Interviewer: What surface of the target does the binder cover?

Designer: It covers a stretch of beta strands and an adjoining loop on a pyridoxamine 5'-phosphate oxidase family protein from Streptomyces. The binder, a small helical protein, lays its second and third helices across them. Every structure and binding outcome here is a computed prediction rather than a measurement.

Interviewer: The target sequence is: MSQNDAFRSLDRQECLRLLSKVAVGRVVYTRQALPAVLPINFSLDTDASVLLCTSPDSDLVRAIDGVVVAFEADEFDAATRSGWSVVVTGRATVVTEPAEHERLSQDGPMSWMPLQEAVYVRIESEMVTGRELNGARARGNP

The starting binder is: MKSKEEKKKEIEELLKEIEPLLEFMPDNIRKAVIEQVERIMKNEDEEALEEKIQQLKGLIIILRFPLEHFGFEEAEKKKKN

Predicted complex (target, then binder):
């Protein structure tokens, strides 16, 4: 049996549904050709883009504005040895339009920090890949 | 220490490495990658040559990341062909 039998590929709709069930993921980007990983609160906007909320002083903002990044979220249950992982690959952009910033300040992702001012980053969800791990090999063994 | 011409040649080779990766991308991501590369290449500062190299290498890492770490999709596509 190949190693692929333990993993099921997820389509876009399944991936987006799973992302909506968790509040923390990880932005994956690079500095000087080395990967960097930052755990961060997120939410999905109505267009299925990934929304991040962070500090205006964050080096993350300067590192990823206009840059293609990856974003990963997952959920695993050790007791069942099952779960999922989803990767979104897309361009990150800082939200600068005043009307959009105002909307996000009212309805957007939960603030990671108690900030006087928040900066929002949008990652386009144009390339979404996901895998589901099923610890029970047979469907009749839940 | 690499010369200016050696750095320019390395940049050219990195751009060639990106080209085949673009074939696997949806149109919107492909457009975003092209725009990022164009922005990287616009900086004419001599000291920026090393920065360009680092940015292009970083971009390649990100573009390959989901393919290499979830390589099951690439292997599955080959099996289905």
């Amino acid at each position: 049996m190949s190693q692929n039998d333990a993993f099921r590929s997820l389509d876009r709709q399944e991936c987006l549904r799973l992302l909506s069930k968790v509040a923390v993921g990880r932005v994956v980007y690079t500095r000087q050709a080395l990967p960097a990983v930052l755990p961060i609160n997120f939410s999905l906007d109505t267009d299925a883009s990934v929304l991040l909320c962070t500090s205006p002083d964050s080096d993350l903002v300067r590192a990823i504005d206009g840059v293609v990044v990856a974003f990963e979220a997952d959920e695993f249950d050790a007791a069942t040895r099952s779960g999922w992982s989803v990767v979104v690959t897309g361009r990150a952009t800082v939200v600068t339009e005043p009307a959009e910033h105002e909307r996000l300040s009212q309805d957007g992702p939960m603030s990671w920090m108690p900030l006087q001012e928040a900066v929002y980053v949008r990652i386009e969800s144009e390339m979404v890949t996901g895998r589901e791990l099923n610890g029970a090999r047979a469907r009749g063994n839940p | 220490m690499k010369s200016k011409e050696e750095k320019k040649k390395e940049i050219e080779e990195l751009l060639k490495e990106i080209e085949p990766l673009l074939e696997f991308m949806p149109d919107n991501i492909r457009k975003a990658v092209i725009e990022q590369v164009e922005r990287i290449m616009k900086n004419e500062d001599e000291e920026a040559l090393e920065e360009k190299i680092q940015q292009l290498k970083g971009l390649i890492i990100i573009l390959r990341f989901p393919l290499e770490h979830f390589g099951f999709e690439e292997a599955e596509k080959k099996k289905k062909n």

The first round pairs F65L in helix 3 with E73R in helix 4. What happens?

Designer: Predicted affinity decreases. Binder F65 rests against target A70, while E73 has no lasting contact. The variant cannot be placed reliably, so its contacts are unknown. A smaller leucine may cover the strands less well, but the charge reversal could also matter.

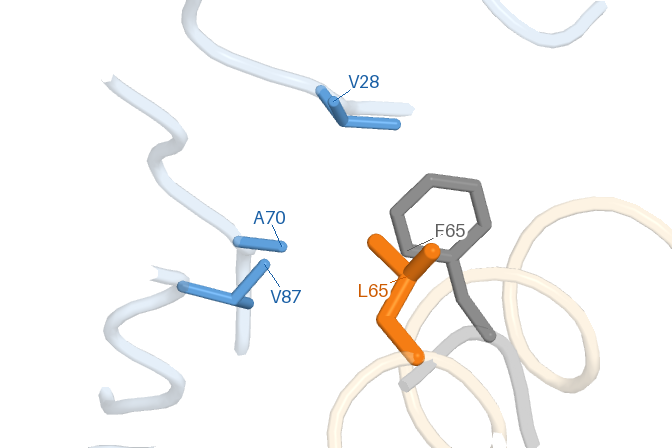
F65L is shown near target V28, A70 and V87, with the old side chain gray, the new one orange and target residues blue. Throughout, dashed lines are the polar contacts of just the one model drawn; the text follows the consensus of the predictions, so the two can differ.

Interviewer: What about I29Y in helix 2, with Q54H in helix 3?

Designer: Predicted affinity is about the same. Binder I29 touches target G90 and E126, and the larger tyrosine also reaches V68, T89 and M127. Binder H54 keeps the contact with target Q32. However, binder P26 loses target M127 and binder N28 loses target E126, so gains and losses may cancel. The starting binder remains the working design.

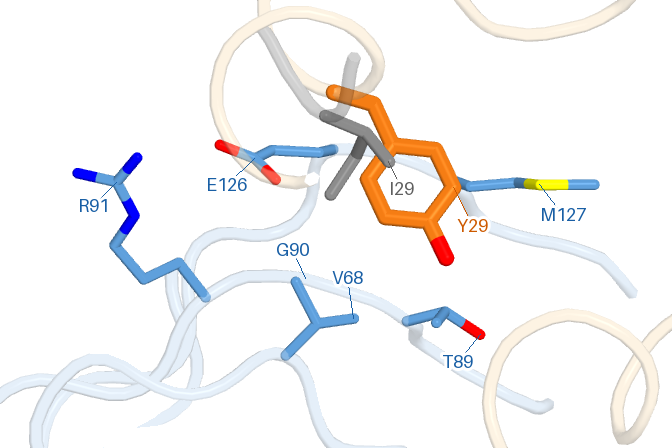
I29Y is shown with target V68, T89, G90, E126 and M127.

Interviewer: And Q36E, in helix 2?

Designer: It is computed to be unfavorable. Binder Q36 lies against target V67 and hydrogen bonds to the backbone of V68. Glutamate adds a charge and cannot donate a hydrogen bond, which may be costly in this design, though no dependable pose emerges to check that.

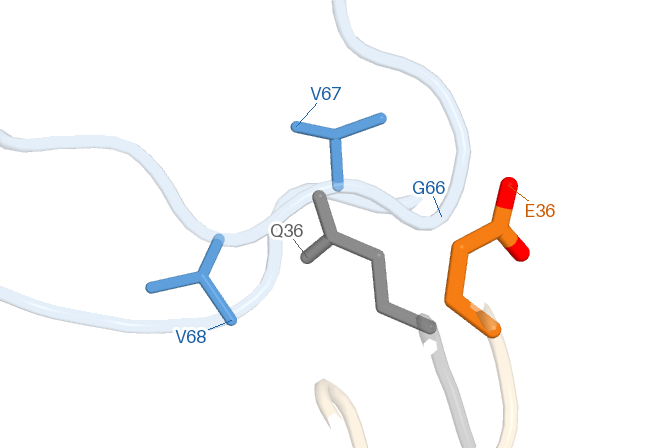
Q36E, overlaid on the earlier pose, is shown with target G66, V67 and V68.

Interviewer: What does K79H do in helix 4?

Designer: It leaves predicted affinity essentially unchanged and is not kept. Neither side chain makes steady contact with the target. Binder M25 picks up target M127, with no evident benefit.

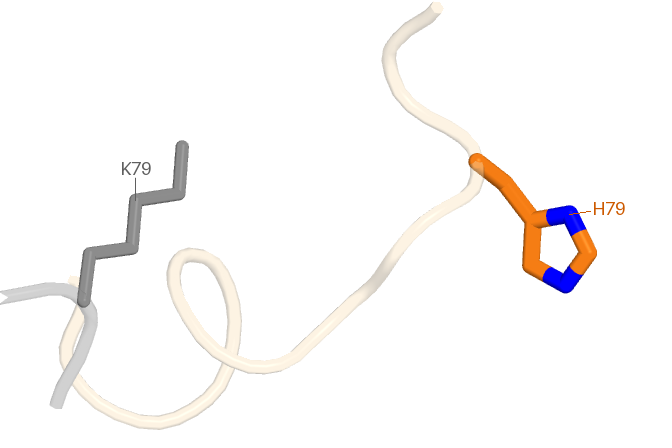
K79H is shown with the old binder overlaid on the new pose and no target residue near enough to draw.

Interviewer: How does Q36E fare alongside F70Q in helix 3?

Designer: The pair is predicted to destabilize the complex. Binder F70 touches target V87 and R131, and its backbone hydrogen bonds to R131. The variant's position is uncertain, and since Q36E is unfavorable alone, this says little about F70Q.

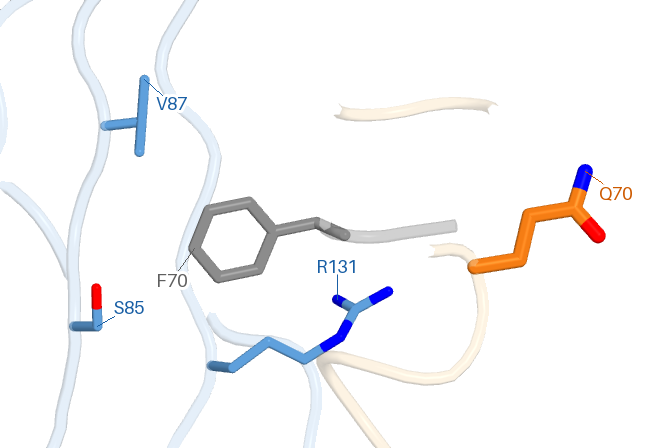
F70Q, overlaid on the earlier pose, is shown with target S85, V87 and R131.

Interviewer: What about G58Q, also in helix 3?

Designer: Predicted affinity falls. Binder G58 just grazes target T30 and A33. No trustworthy arrangement results, but glycine probably lets the helix sit close where glutamine would crowd it.

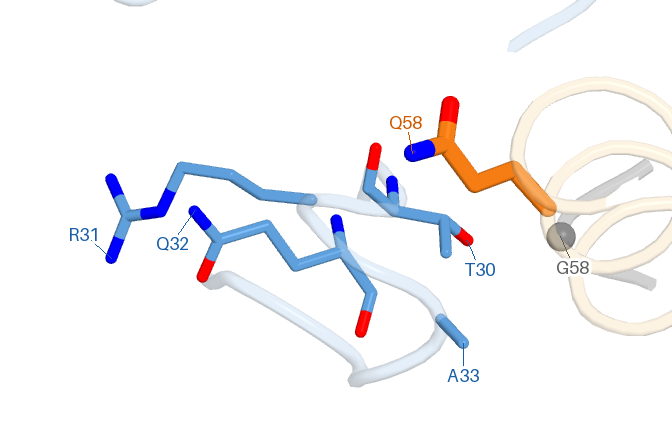
G58Q is shown beside target T30, R31, Q32 and A33.

Interviewer: And I62G, a turn further along?

Designer: That is computed to be unfavorable. Binder I62 nestles among target V28, Y29, T30, V68 and V69. The variant has no reliable placement, but glycine would strip away this largely hydrophobic contact and could loosen the helix.

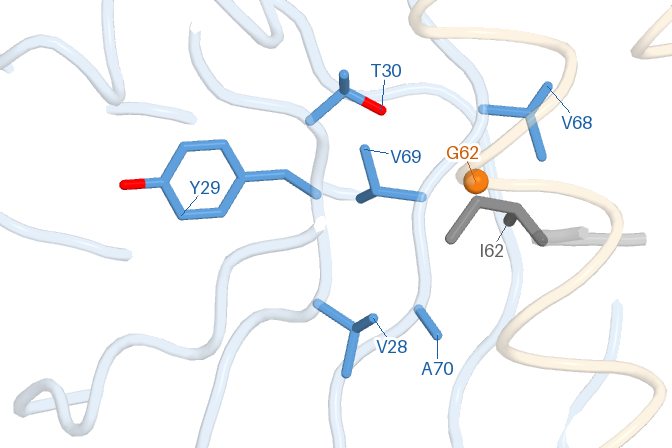
I62G is shown with target V28, Y29, T30, V68 and V69.

Interviewer: What happens with I62L and Q54E together?

Designer: Predicted affinity decreases, and the binding geometry is unresolved. Leucine branches differently from isoleucine and may fit the same patch less well. Glutamate also brings a charge to the spot where binder Q54 meets target Q32, so either mutation could be responsible.

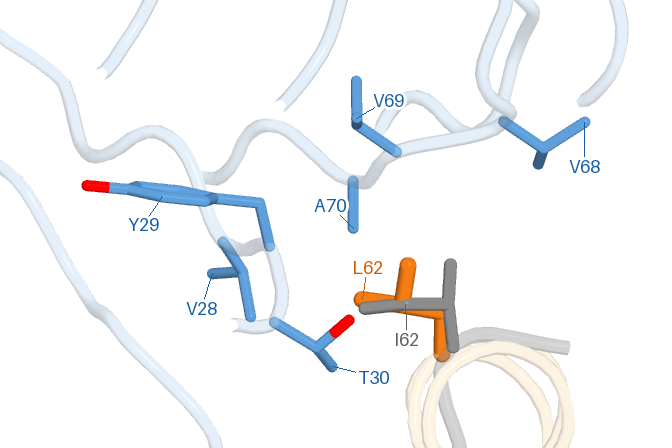
I62L is shown with target V28, Y29, T30, V68 and V69.

Interviewer: And I62W?

Designer: It is predicted to destabilize the complex, again without a credible pose. Tryptophan is probably too bulky for the space by target V28 and V68. Together, these rounds suggest that the site selects for isoleucine's shape as well as its hydrophobicity. The working design is still the starting one.

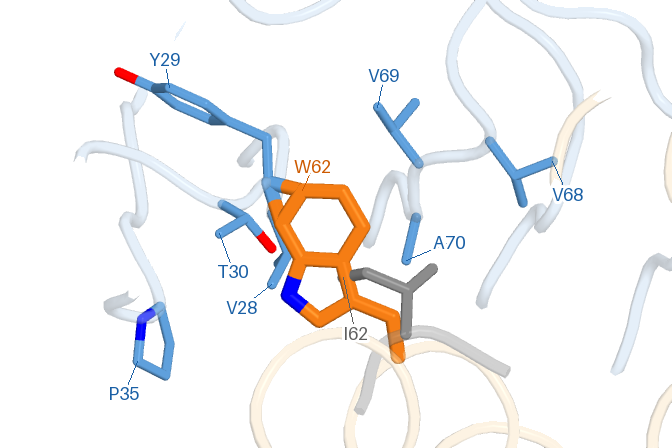
I62W is shown with target V28, Y29, T30, P35, V68 and V69.

Interviewer: What does P66T do in helix 3?

Designer: Predicted affinity increases greatly. Binder P66 touches target M127. Threonine keeps that contact and adds both packing and a hydrogen bond with target T89. Binder I29 now reaches T89 too, binder H69 hydrogen bonds to target T129, and binder F70 meets M127. Binder N28 loses its hydrogen bond to target E126, and binder A32 leaves target R91.

The hydroxyl seems well matched to T89, and replacing proline restores a backbone NH, which may help the helix settle. This becomes the working design.

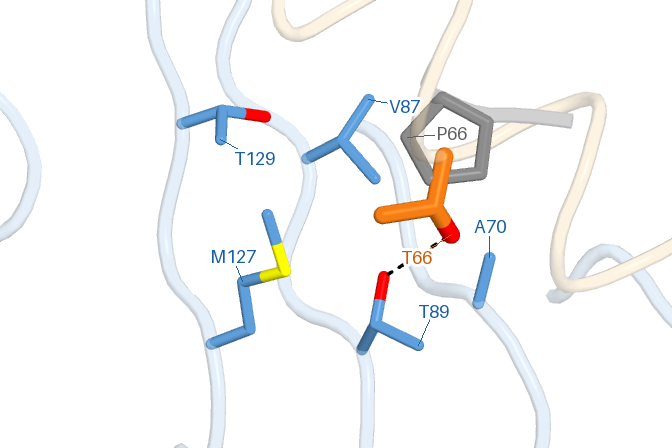
P66T is shown with target V87, T89, M127 and T129.

Interviewer: On that background, what about R39L in helix 2 with F65V?

Designer: The pair is computed to be strongly unfavorable. Binder R39 hydrogen bonds to the backbone of target G66, though it sits near the like charge of target R91. Binder F65 now covers target V28, A70 and V87. Leucine cannot make that hydrogen bond and valine has less reach, but the variant's contacts cannot be established.

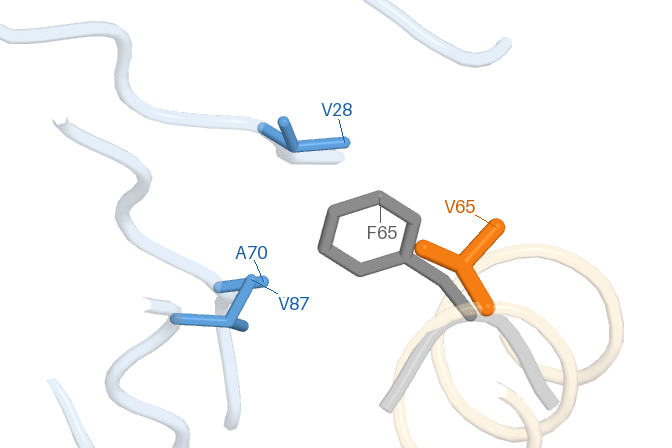
F65V is shown with target V28, A70 and V87.

Interviewer: How does L59Y fare in helix 3?

Designer: Predicted affinity drops sharply. Binder L59 only brushes target V68, and the variant finds no convincing placement, so the contacts do not explain the loss. Tyrosine might crowd the interface or disturb the binder's own helices.

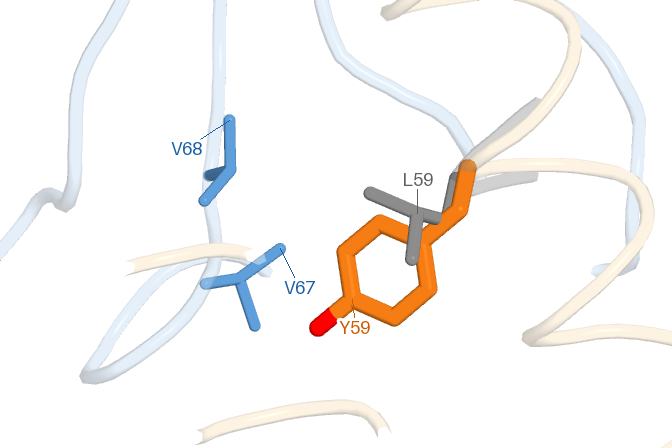
L59Y, overlaid on the earlier pose, is shown with target V67 and V68.

Interviewer: And F65V by itself?

Designer: It is predicted to destabilize the complex severely, so a large loss does not require R39L. The pose is uncertain, but valine probably cannot span target V28, A70 and V87 as the ring does. That also fits the earlier result with F65L. The working design keeps F65.

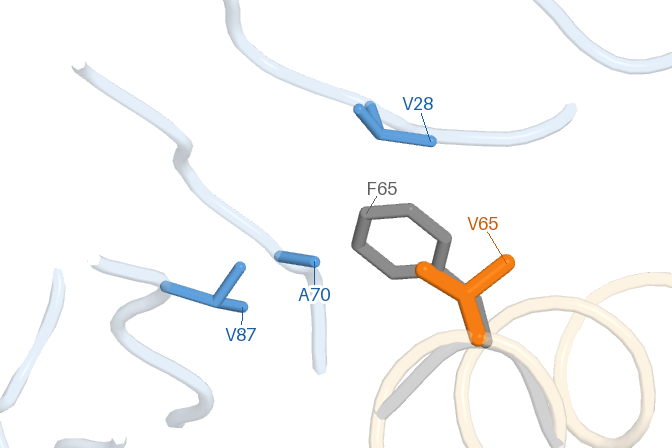
F65V is shown beside target V28, A70 and V87.

Interviewer: What about N28P in helix 2 with I61F in helix 3?

Designer: Predicted affinity increases, and both enter the working design. Binder I61 touches target T30, whereas phenylalanine also reaches V28 and P35, although binder I62 gives up T30. Binder P28 lies against target E126, as asparagine does. The ring may cover more hydrophobic surface, and proline may steady the start of its helix, but their contributions cannot be separated.

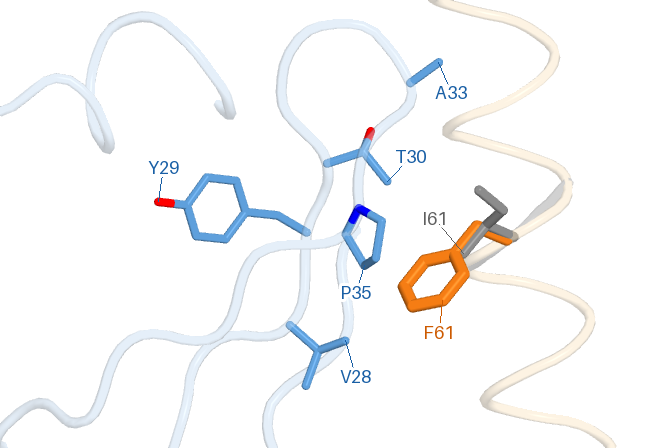
I61F is shown with target V28, T30, A33 and P35.

Interviewer: And I29L?

Designer: It is computed to be favorable and is carried forward. Both side chains at binder position 29 contact target T89, E126 and M127, so the contacts offer no explanation. Leucine may fit more comfortably, and it generally suits a helix better.

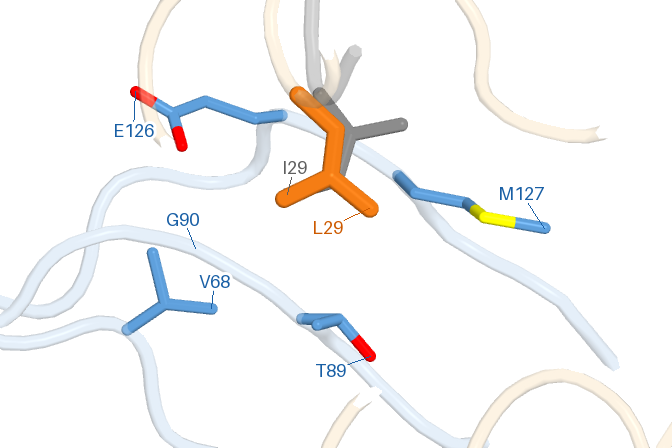
I29L is shown with target T89, G90, E126 and M127.

Interviewer: What happens with Q54K and F70D?

Designer: Together they are predicted to stabilize the complex, and both are kept. Binder Q54 touches target Q32 and hydrogen bonds to the backbone of A33. Lysine lies along both and hydrogen bonds to Q32 instead. Binder F70 by now contacts target T129, G130 and R131, while aspartate contacts M127 and T129. A ring appears dispensable there, but neither mutation can take sole credit.

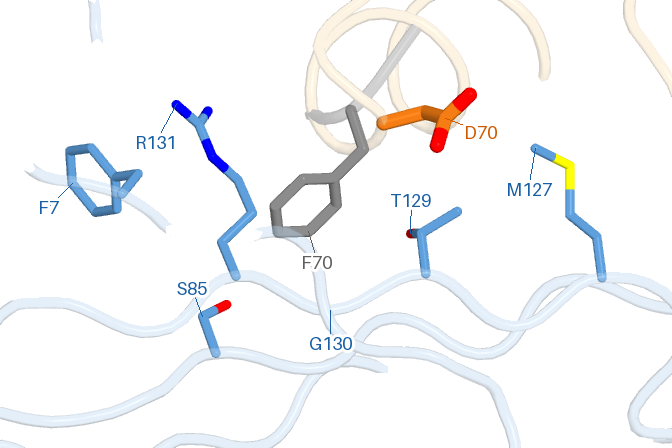
F70D is shown with target M127, T129, G130 and R131.

Interviewer: What about P28S with Q36E?

Designer: Predicted affinity holds roughly steady, so the working design stays as it is. Binder S28 keeps proline's contact with target E126 and adds a hydrogen bond to its backbone. Binder E36 retains target V67 and the hydrogen bond to the V68 backbone, but loses its packing with V68. The earlier penalty for Q36E therefore seems to depend on context: serine may offset it, or the remodelled interface may tolerate it.

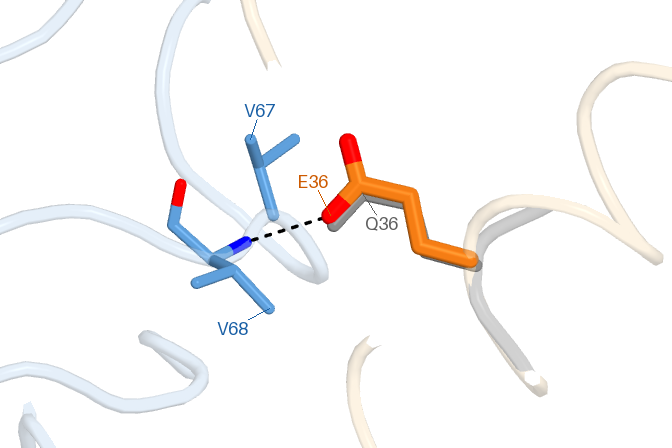
Q36E is shown with target V67 and V68.

Interviewer: Which design is best overall?

Designer: The one carrying N28P, I29L, Q54K, I61F, P66T and F70D. Its predicted affinity is far higher than that of the starting binder, and its interface is modelled with confidence. Its sequence is: MKSKEEKKKEIEELLKEIEPLLEFMPDPLRKAVIEQVERIMKNEDEEALEEKIKQLKGLIFILRFTLEHDGFEEAEKKKKN

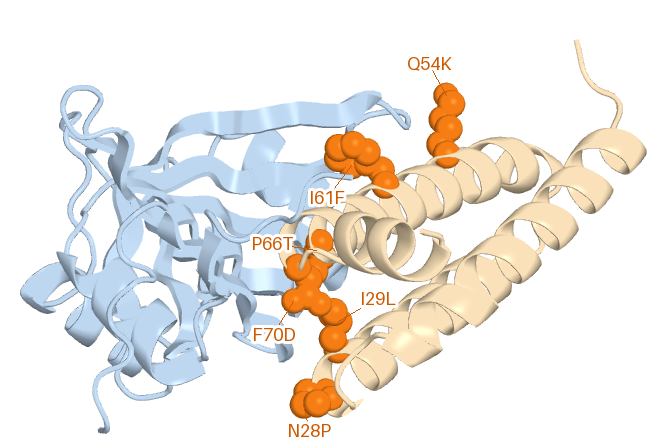
The final complex is shown with the target pale blue, the binder pale orange and the side chains that differ from the start as orange spheres.

Interviewer: So what does this target want from a binder?

Designer: The predictions favor a hydrophobic center on helix 3: binder I62 against target V28, Y29, V68 and V69, and F65 over V28, A70 and V87. Binder F61, introduced together with P28, extends that patch to target P35. Beside it, they favor a small hydrogen-bonding threonine at binder position 66, facing target T89, and leucine at 29 against T89, E126 and M127.

Polar side chains suit the rim. Binder Q36 and R39 bond to the target backbone, H69 to target S85 and T129, and K54 to target Q32, while D70 rests by target M127 and T129.

The predictions argue against shrinking binder F65, replacing I62, or adding bulk at G58 and L59. Glutamate at binder position 36 brings no predicted gain and can be costly.